Side-chain swaps in a nanobody against an H-type lectin domain protein

Target, an H-type lectin domain-containing protein from a marine sediment metagenome (possibly one domain of it): MAIAEEDFGHSELVGGGVTTLHSHPGNVDVRSGVIINVTDGSFGIVQFAADPANRFANSPHVVLTLHGTSLAVDIPILSYVTTNSFEWNIHKGHGGTSHTWNIYWIATDAGSL

Starting nanobody: QVQLQESGGGLVQAGGSLRLSCAASEHIDNINAMGWFRQAPGKEREFVAAIRWSSGSTYYADSVKGRFTISRDNAKRTQYLQMSSLKPEDTAVYYCAADTTANTNSRYFEFNYWGQGTQVTVSS

This is the structural model for those sequences.
Amino acid sequence: MAIAEEDFGHSELVGGGVTTLHSHPGNVDVRSGVIINVTDGSFGIVQFAADPANRFANSPHVVLTLHGTSLAVDIPILSYVTTNSFEWNIHKGHGGTSHTWNIYWIATDAGSL
Amino acid sequence: QVQLQESGGGLVQAGGSLRLSCAASEHIDNINAMGWFRQAPGKEREFVAAIRWSSGSTYYADSVKGRFTISRDNAKRTQYLQMSSLKPEDTAVYYCAADTTANTNSRYFEFNYWGQGTQVTVSS
């Protein structure tokens, strides 16, 4: 089934319309991605927009998690978030062999007051 | 195993100029963008400038617009940061960074490769 947005087959959900379920504010800024094949103990920076003029209006809320085949107890860490970036780290929670992970992330500016 | 090698840092008086260079190893495949970040003591790494590798499109933090110019030489796999009108607040360790097309997300930059950093000190 197509979901939610006009580009996904639900025209009443595009642009913040009212649905049979509830009303939506329009134009929520949501961005997401995957950081592929990173090792524990490493870090990086996601720049949400190449041109800083296209940044979030306010520093977004960011959630991230690890996906991989290991049962290791590594932890993804957000070091900081700005209107156009976040820094991530993978804390190695063990002394054993290094592991590789994908980091899934989502960022949204929907909760700012 | 150095994959990004910075050079050109140093001490300079306020108002002066420096040119940083960063060469990427042949082992870094499919460069999407390269860039510069800086970190002063006790602060987070801050974006300075980036260049999209294929098109040469450039992007700057507001704090450096008009003073810094990023460029690249595709054949040498090298990016450059020309810094002019330097101020004491530009004092930091400058890090070369690379985003590869292995992430396949051209809408965002995902800087996963980092150099060791080069110190820039601007005295008043």
């Amino acid at each position: 089934m197509a979901i939610a947005e006009e580009d996904f087959g639900h025209s009443e959900l595009v642009g913040g319309g009212v649905t049979t379920l509830h009303s939506h504010p329009g134009n929520v800024d949501v961005r997401s991605g995957v950081i592929i094949n990173v090792t524990d103990g490493s870090f990086g920076i996601v720049q949400f927009a190449a041109d800083p003029a296209n940044r979030f209006a306010n520093s977004p809320h960011v959630v991230l998690t690890l996906h991989g085949t290991s049962l290791a107890v590594d932890i993804p860490i957000l070091s900081y978030v700005t209107t156009n970036s976040f820094e991530w780290n993978i804390h190695k929670g063990h002394g054993g062999t290094s592991h590789t992970w994908n980091i899934y992330w989502i960022a949204t500016d929907a909760g700012s007051l | 195993q150095v994959q990004l090698q910075e050079s050109g840092g140093g001490l300079v008086q306020a108002g002066g100029s420096l040119r940083l260079s960063c060469a990427a190893s042949e082992h870094i495949d499919n460069i999407n963008a390269m860039g510069w970040f800086r970190q002063a003591p006790g602060k987070e790494r801050e974006f300075v400038a980036a260049i999209r590798w294929s098109s040469g499109s450039t992007y700057y933090a507001d704090s450096v617009k008009g003073r810094f110019t990023i460029s690249r030489d595709n054949a040498k796999r090298t990016q450059y940061l020309q810094m002019s009108s330097l101020k004491p607040e530009d004092t930091a360790v400058y890090y070369c960074a690379a985003d590869t097309t292995a992430n396949t997300n051209s809408r965002y930059f995902e800087f996963n490769y980092w150099g060791q950093g080069t110190q820039v000190t601007v005295s008043s």

The site lay along the target strand carrying Phe43 to Gln47, the loop from Phe48 to Pro52, and neighbouring strands bearing Ile35, Tyr80, Trp88 and Trp105. The nanobody's CDR3 ran alongside the first of these strands, with its Phe109 and Phe111 hydrogen-bonding backbone to backbone with target Gln47 and Ile45. CDR2 met the loop, and framework residues covered target Phe43, Ile45, Gln47 and Tyr80.

Every structure and effect described here was predicted, and none comes from a binding experiment. Numbering is sequential along each chain, with no antibody scheme applied. Swaps were always in the binder, and each trial was compared with the template, the best design up to that point.

Trial 1 was Y59D+Y108L. Binder Tyr59 had rested on target Ala50 and Asp51, and Tyr108 on target Phe48 and Trp105. Versus the template, the variant was probably a far weaker binder. It could not be placed reliably on the target. An aspartate near target Asp51 may have been repelled, though the loss could not be assigned to either swap.

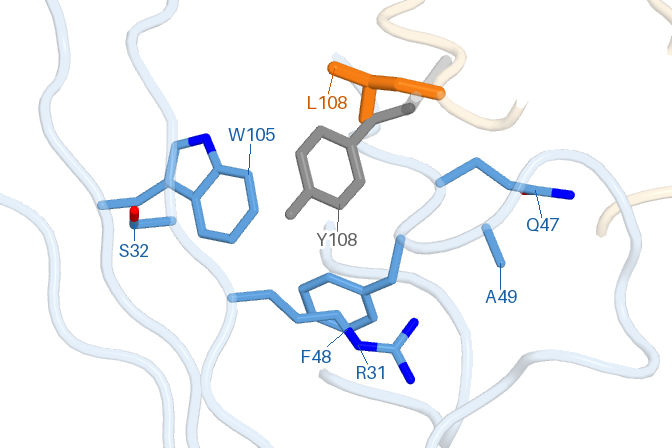
Y108L overlaid on the template's pose near target Phe48 and Trp105, with the old side chain gray, the new one orange and target residues blue. The close-ups each come from a single predicted structure, whose polar contacts are dashed; some don't hold up in repeat predictions, and the text doesn't count them.

Trial 2 was R107Q+F109L. Binder Arg107 had only grazed target Phe48, Ala49 and Ala50, while Phe109 lay against target Gln47 and Ala50. The pair raised predicted affinity and became the template. Gln107 formed a backbone hydrogen bond with Ala50, and Leu109 kept the backbone bond to Gln47 and the contact with Ala50. Leucine may have fitted more easily than a ring, but the two contributions were not separated.

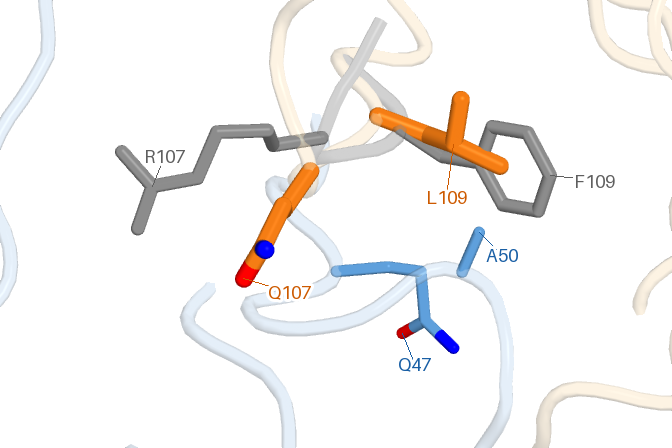
R107Q+F109L beside target Gln47 and Ala50.

Trial 3, L109N, replaced the leucine that was bonded to the backbone of target Gln47 and touched Ala50. The binder bearing it was predicted to underperform the template badly, and no dependable pose emerged. Asparagine is close to leucine in size but polar, which suggested that this spot needed a nonpolar side chain.

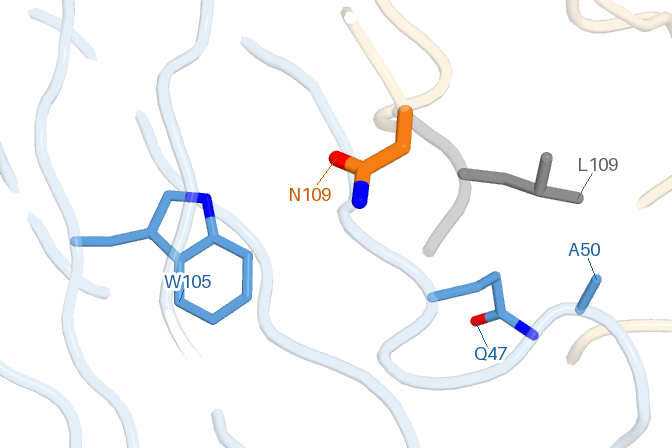
L109N overlaid on the template's pose, with target Gln47, Ala50 and Trp105.

Trial 4, L109T, changed the same leucine beside target Gln47 and Ala50. Carrying threonine, the binder was expected to bind far worse than the template, and its placement was again uncertain. Threonine generally suits strands, but it was probably too short and polar to cover the surface that leucine had.

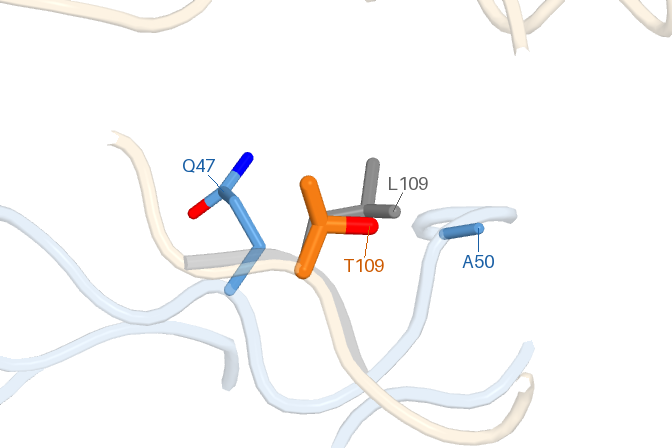
L109T next to target Gln47 and Ala50.

Trial 5, Q107V, took out the glutamine whose backbone bonded to target Ala50. As a result, predicted affinity was lost. Val107 merely brushed target Phe48, Ala49 and Ala50, without that bond. Branching close to the backbone may have disfavored the local loop shape.

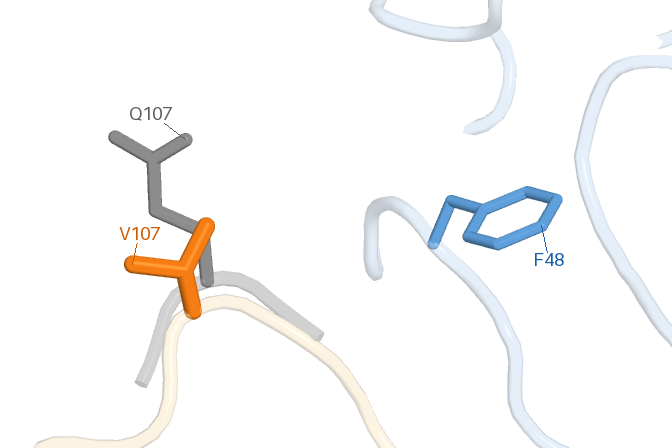
Q107V near target Phe48.

Trial 6 was E110Y, at a glutamate that leaned on target Ile35. Versus the template, this variant was probably the stronger binder, and it was carried forward. Tyr110 spread across target Val34, Ile35, Val46 and Trp105. Binder Tyr108 also traded its contact with target Gly33 for Arg31 and Ser32, hydrogen-bonding to the Ser32 backbone. The likely reason for the gain was that an aromatic ring suited this hydrophobic patch better than a carboxylate, which is costly to strip of water.

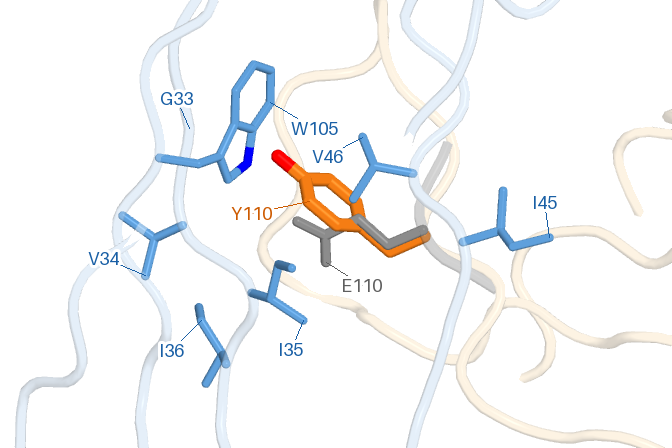
E110Y among target Val34, Ile35, Val46 and Trp105.

Trial 7 was Q107N+F111M. In this template, binder Gln107 only skimmed target Phe48 to Ala50, while Phe111 bonded to the backbone of target Ile45 and lay against Gln47. The swaps lowered computed affinity sharply. Asn107 made a backbone bond to Ala50, and Met111 kept the one to Ile45 but lost the Gln47 contact. Binder Tyr108 and Tyr110 came away from target Ser32 and Val34, respectively. Losing the ring at 111 was a plausible cause, although it was not isolated.

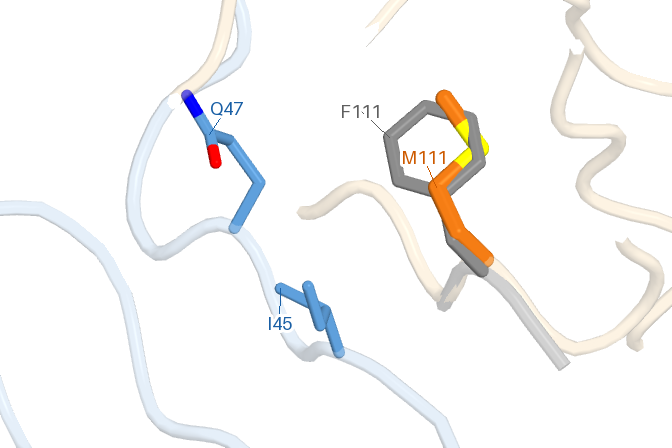
F111M beside target Ile45 and Gln47.

Trial 8, Q107Y, changed the same glutamine at the edge of the target's Phe48 to Ala50 stretch. The binder bearing tyrosine was predicted to perform about like the template, which was kept. Tyr107 made only glancing contact with those residues and target Asn54, so the ring apparently found little surface to bury.

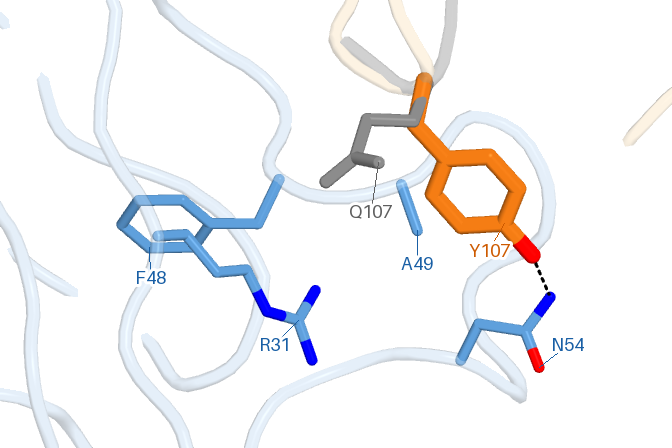
Q107Y with target Arg31, Phe48, Ala49 and Asn54.

Trial 9 was Y108S+L109Y. Binder Tyr108 had touched target Arg31, Ser32, Phe48 and Trp105, and Leu109 had touched target Gln47 and Ala50. Carrying both swaps, the binder was expected to bind worse than the template. Ser108 retained only Phe48, now hydrogen-bonding to its backbone, while Tyr109 reproduced the leucine's contacts. Binder Tyr110 lost target Val34. Reduced coverage may have outweighed the gains elsewhere, a Gln107 backbone bond to target Ala50 and a Tyr59 contact with target Pro52.

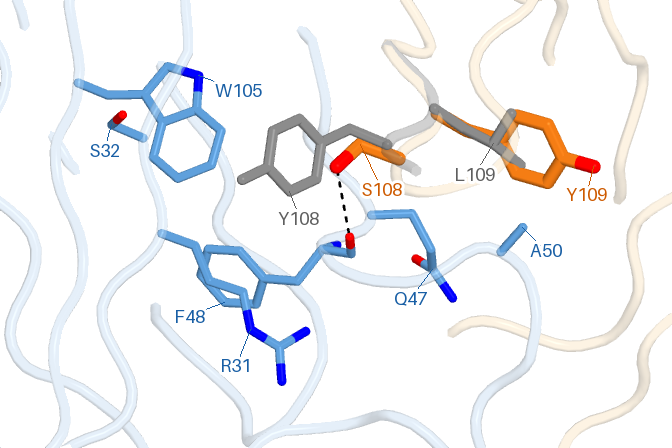
Y108S+L109Y with target Arg31, Ser32, Gln47, Phe48, Ala50 and Trp105.

Trial 10 was A102G+L109F. Binder Ala102 had no lasting contact with the target, and Leu109 sat against target Gln47 and Ala50. As a result of the pair, much predicted affinity was lost. Gly102 stayed clear of the target and Phe109 had the same partners as leucine. Binder Asn103 gained a bond to the backbone of target Val34, but Phe37, Tyr59 and Tyr108 each lost an interaction. Glycine may have loosened CDR3, or the ring may have fitted less well; the contacts did not settle which.

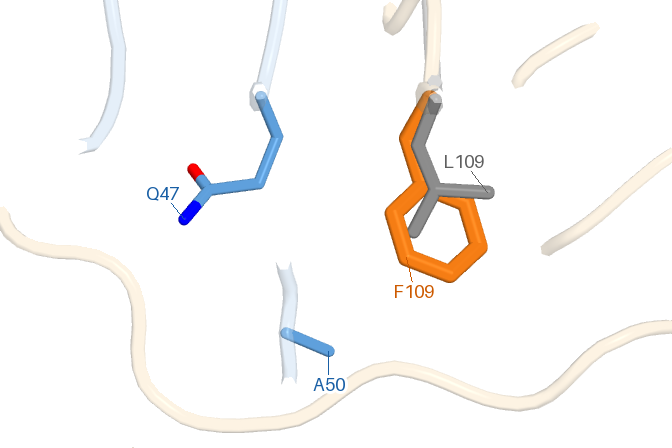
L109F against target Gln47 and Ala50.

Trial 11 was R52T+Y59H, both in CDR2, where Arg52 had grazed target Ala50 and Tyr59 had covered Ala50 and Asp51. Versus the template, the variant was probably a much weaker binder. Thr52 made no steady contact, and His59 kept the tyrosine's partners. In CDR3, Tyr108 and Tyr110 lost target Ser32 and Val34, while Asn103 bonded to the Val34 backbone. These modest changes did not explain so large a drop.

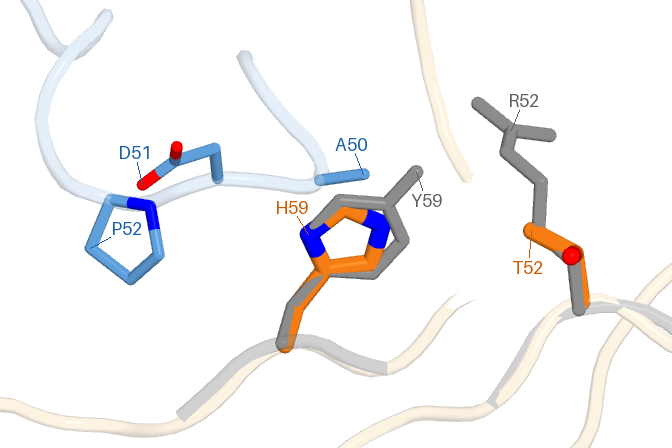
R52T+Y59H near target Ala50, Asp51 and Pro52.

Trial 12, Y59K+L109R, replaced the tyrosine on target Ala50 and Asp51 and the leucine on target Gln47 and Ala50. It cut predicted affinity severely and left no trustworthy pose. A charge at 109 probably clashed with the nonpolar preference seen in trials 3 and 4, though the lysine could also have contributed.

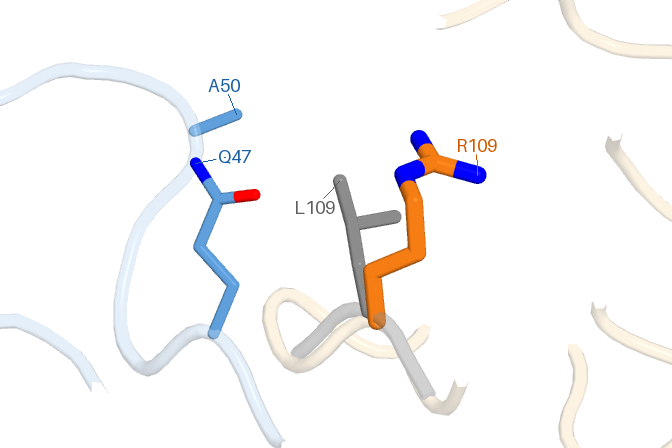
L109R beside target Gln47 and Ala50.

Trial 13 was Y59I+N112H. Binder Tyr59 had lain on target Ala50 and Asp51, and Asn112 had lightly touched target Ile35, Val38, Phe43 and Trp88. The binder bearing both swaps was predicted to fall far short of the template. His112 settled against Val38 and Trp88, and binder Trp114 gained contacts with target Phe43 and Gly44. However, Ile59 reached only Ala50, and binder Phe37 and Tyr108 lost target Gln47 and Ser32. Closer contact at one end of the site may have come at the other end's expense.

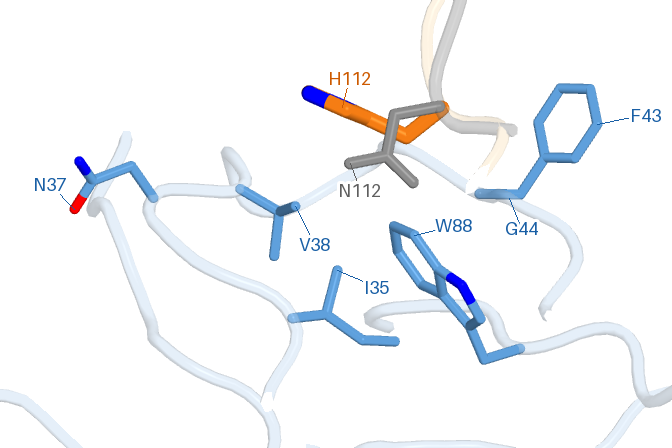
N112H among target Ile35, Val38, Phe43 and Trp88.

Trial 14 was Y108T+F111W. Binder Tyr108 had spanned target Arg31, Ser32, Phe48 and Trp105, and Phe111 had rested on target Gln47 while bonding to the Ile45 backbone. Carrying these swaps, the binder was expected to bind better, and it became the template. Thr108 touched Phe48 and hydrogen-bonded to its backbone. Trp111 kept the backbone bond, lay against Ile45 and hydrogen-bonded to Gln47. Binder Gln107 and Tyr110 gained bonds to target Ala50 and Trp105, while Phe37 lost Gln47. Both new side chains could combine nonpolar contact with a hydrogen bond, which may explain their joint benefit.

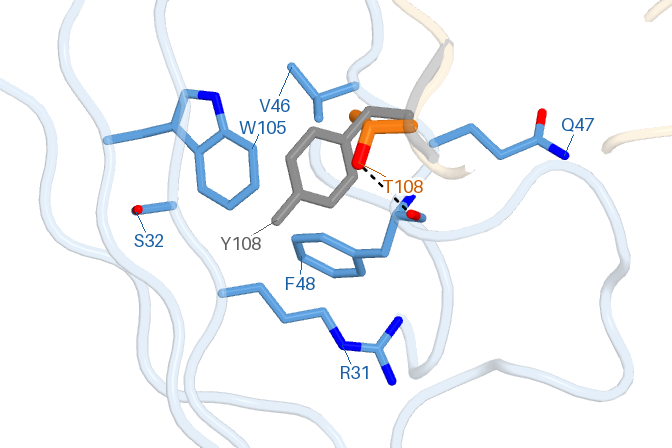
Y108T with target Arg31, Ser32, Phe48 and Trp105.

Trial 15 was Q107P+Y110Q. Binder Gln107 had its backbone bond to target Ala50, and Tyr110 covered target Val34, Ile35, Val46 and Trp105. As a result of the swaps, a great deal of computed affinity was lost. The pose shifted, although Pro107 kept the backbone bond. Gln110 touched Ile35 and bonded to the Val34 backbone but left Val46 and Trp105. Uncovering that patch was a likely cost, perhaps compounded by proline's rigidity.

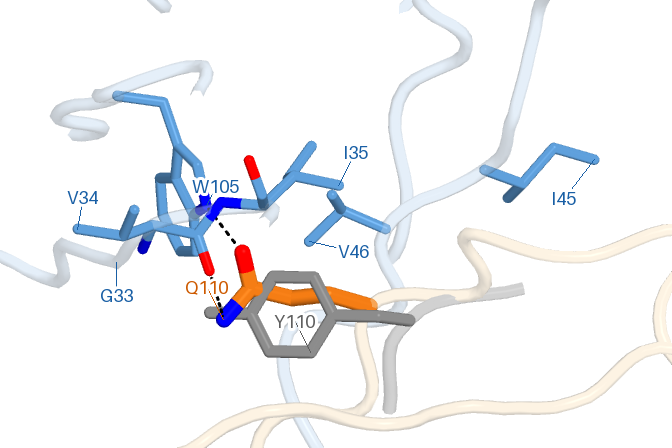
Y110Q with target Val34, Ile35, Val46 and Trp105.

Trial 16 was R52L+N112S. Binder Arg52 had just reached target Ala50, and Asn112 had skimmed target Ile35, Ile36, Val38, Phe43 and Trp88. Versus the template, this was probably a far weaker binder. It docked differently, with Leu52 against target Phe43, Ile45 and Glu87, and Ser112 making no steady contact. An exposed leucine may have encouraged a competing pose.

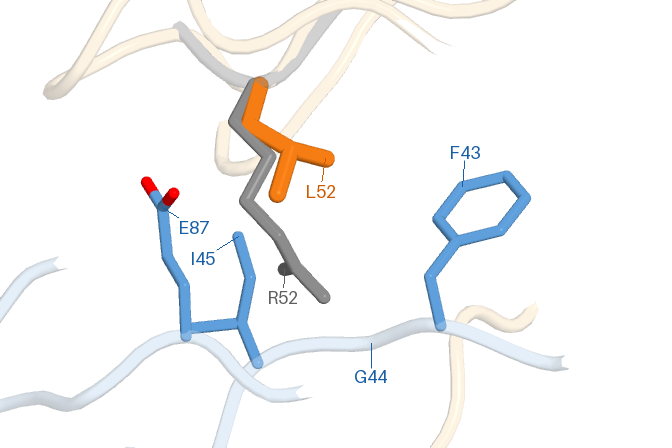
R52L near target Phe43, Ile45 and Glu87, with the earlier binder overlaid on the variant's pose.

Trial 17 was Y110W+N112S. Binder Tyr110 had covered the target's Val34, Ile35 and Val46 and hydrogen-bonded to Trp105, while Asn112 lay loosely near target Trp88. The pair lowered predicted affinity greatly. Trp110 kept the aliphatic partners but lost Trp105, and Ser112 only brushed Ile35, Phe43 and Trp88. Tyrosine's hydroxyl may have mattered, but N112S appeared in both this trial and the previous one and could have been responsible.

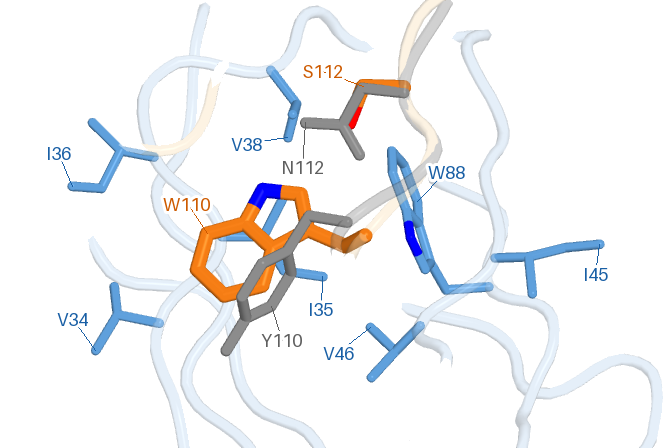
Y110W+N112S with target Val34, Ile35, Val38, Val46 and Trp88.

Trial 18, T108W, replaced the threonine that touched target Phe48 and bonded to its backbone. The binder bearing tryptophan was predicted to underperform the template. Trp108 reached target Arg31, Phe48 and Trp105 and bonded to the Ser32 backbone, much as tyrosine once had, but gave up the Phe48 bond. That bond and a compact fit may have been worth more than wider coverage.

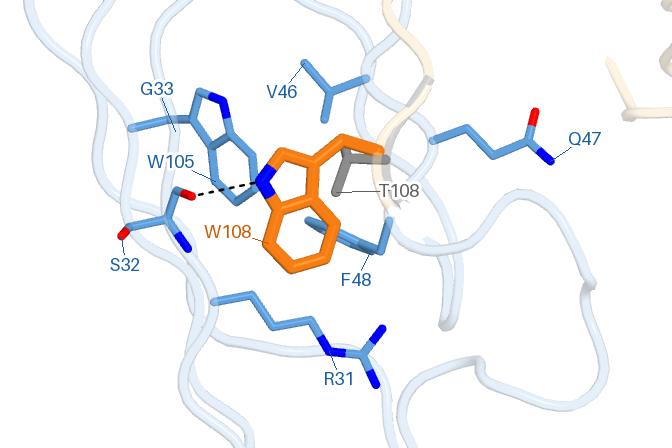
T108W among target Arg31, Ser32, Phe48 and Trp105.

Trial 19 was T108Y+Y110Q, changing the threonine on target Phe48 and the tyrosine on target Val34, Ile35, Val46 and Trp105. Carrying both, the binder was expected to bind worse than the template. Tyr108 touched target Gly33, Phe48 and Trp105 without the Phe48 bond, and Gln110 held only Ile35. A ring at 108 apparently could not substitute for one at 110.

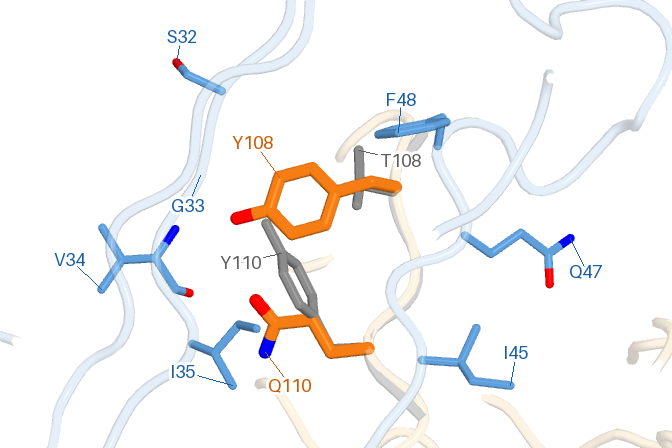
T108Y+Y110Q with target Gly33, Val34, Ile35 and Phe48.

The best design overall came from trial 14 and carried R107Q+Y108T+F109L+E110Y+F111W. It was predicted to bind far better than the starting nanobody, with a confidently modelled interface.

Final nanobody: QVQLQESGGGLVQAGGSLRLSCAASEHIDNINAMGWFRQAPGKEREFVAAIRWSSGSTYYADSVKGRFTISRDNAKRTQYLQMSSLKPEDTAVYYCAADTTANTNSQTLYWNYWGQGTQVTVSS

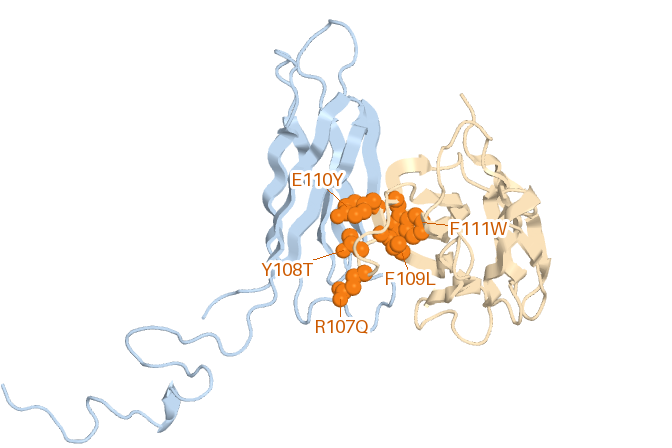
The final complex, with the target pale blue, the binder pale orange and side chains that differ from the start as orange spheres.

The predictions favored a CDR3 whose residues 107, 109 and 111 paired their backbones with target Ala50, Gln47 and Ile45. The clearest side-chain preferences were leucine at binder 109, over target Gln47 and Ala50, and tyrosine at 110, over the hydrophobic patch of target Val34, Ile35, Val46 and Trp105. Threonine at 108, bonded to the backbone of target Phe48, and tryptophan at 111, against target Ile45 and Gln47, were favored as a pair. Position 107 accepted glutamine or tyrosine. Framework Phe37, Arg45, Phe47 and Trp114 completed the interface but were never varied, nor was Glu44, which sat near the like charge of target Glu87.

The predictions argued against polar or charged side chains at binder 109, glutamate or glutamine at 110, valine at 107, and tryptophan in place of Thr108. They also favored keeping binder Arg52, Tyr59 and Asn112, since every variant that changed them fared far worse, although none of those swaps was tried alone.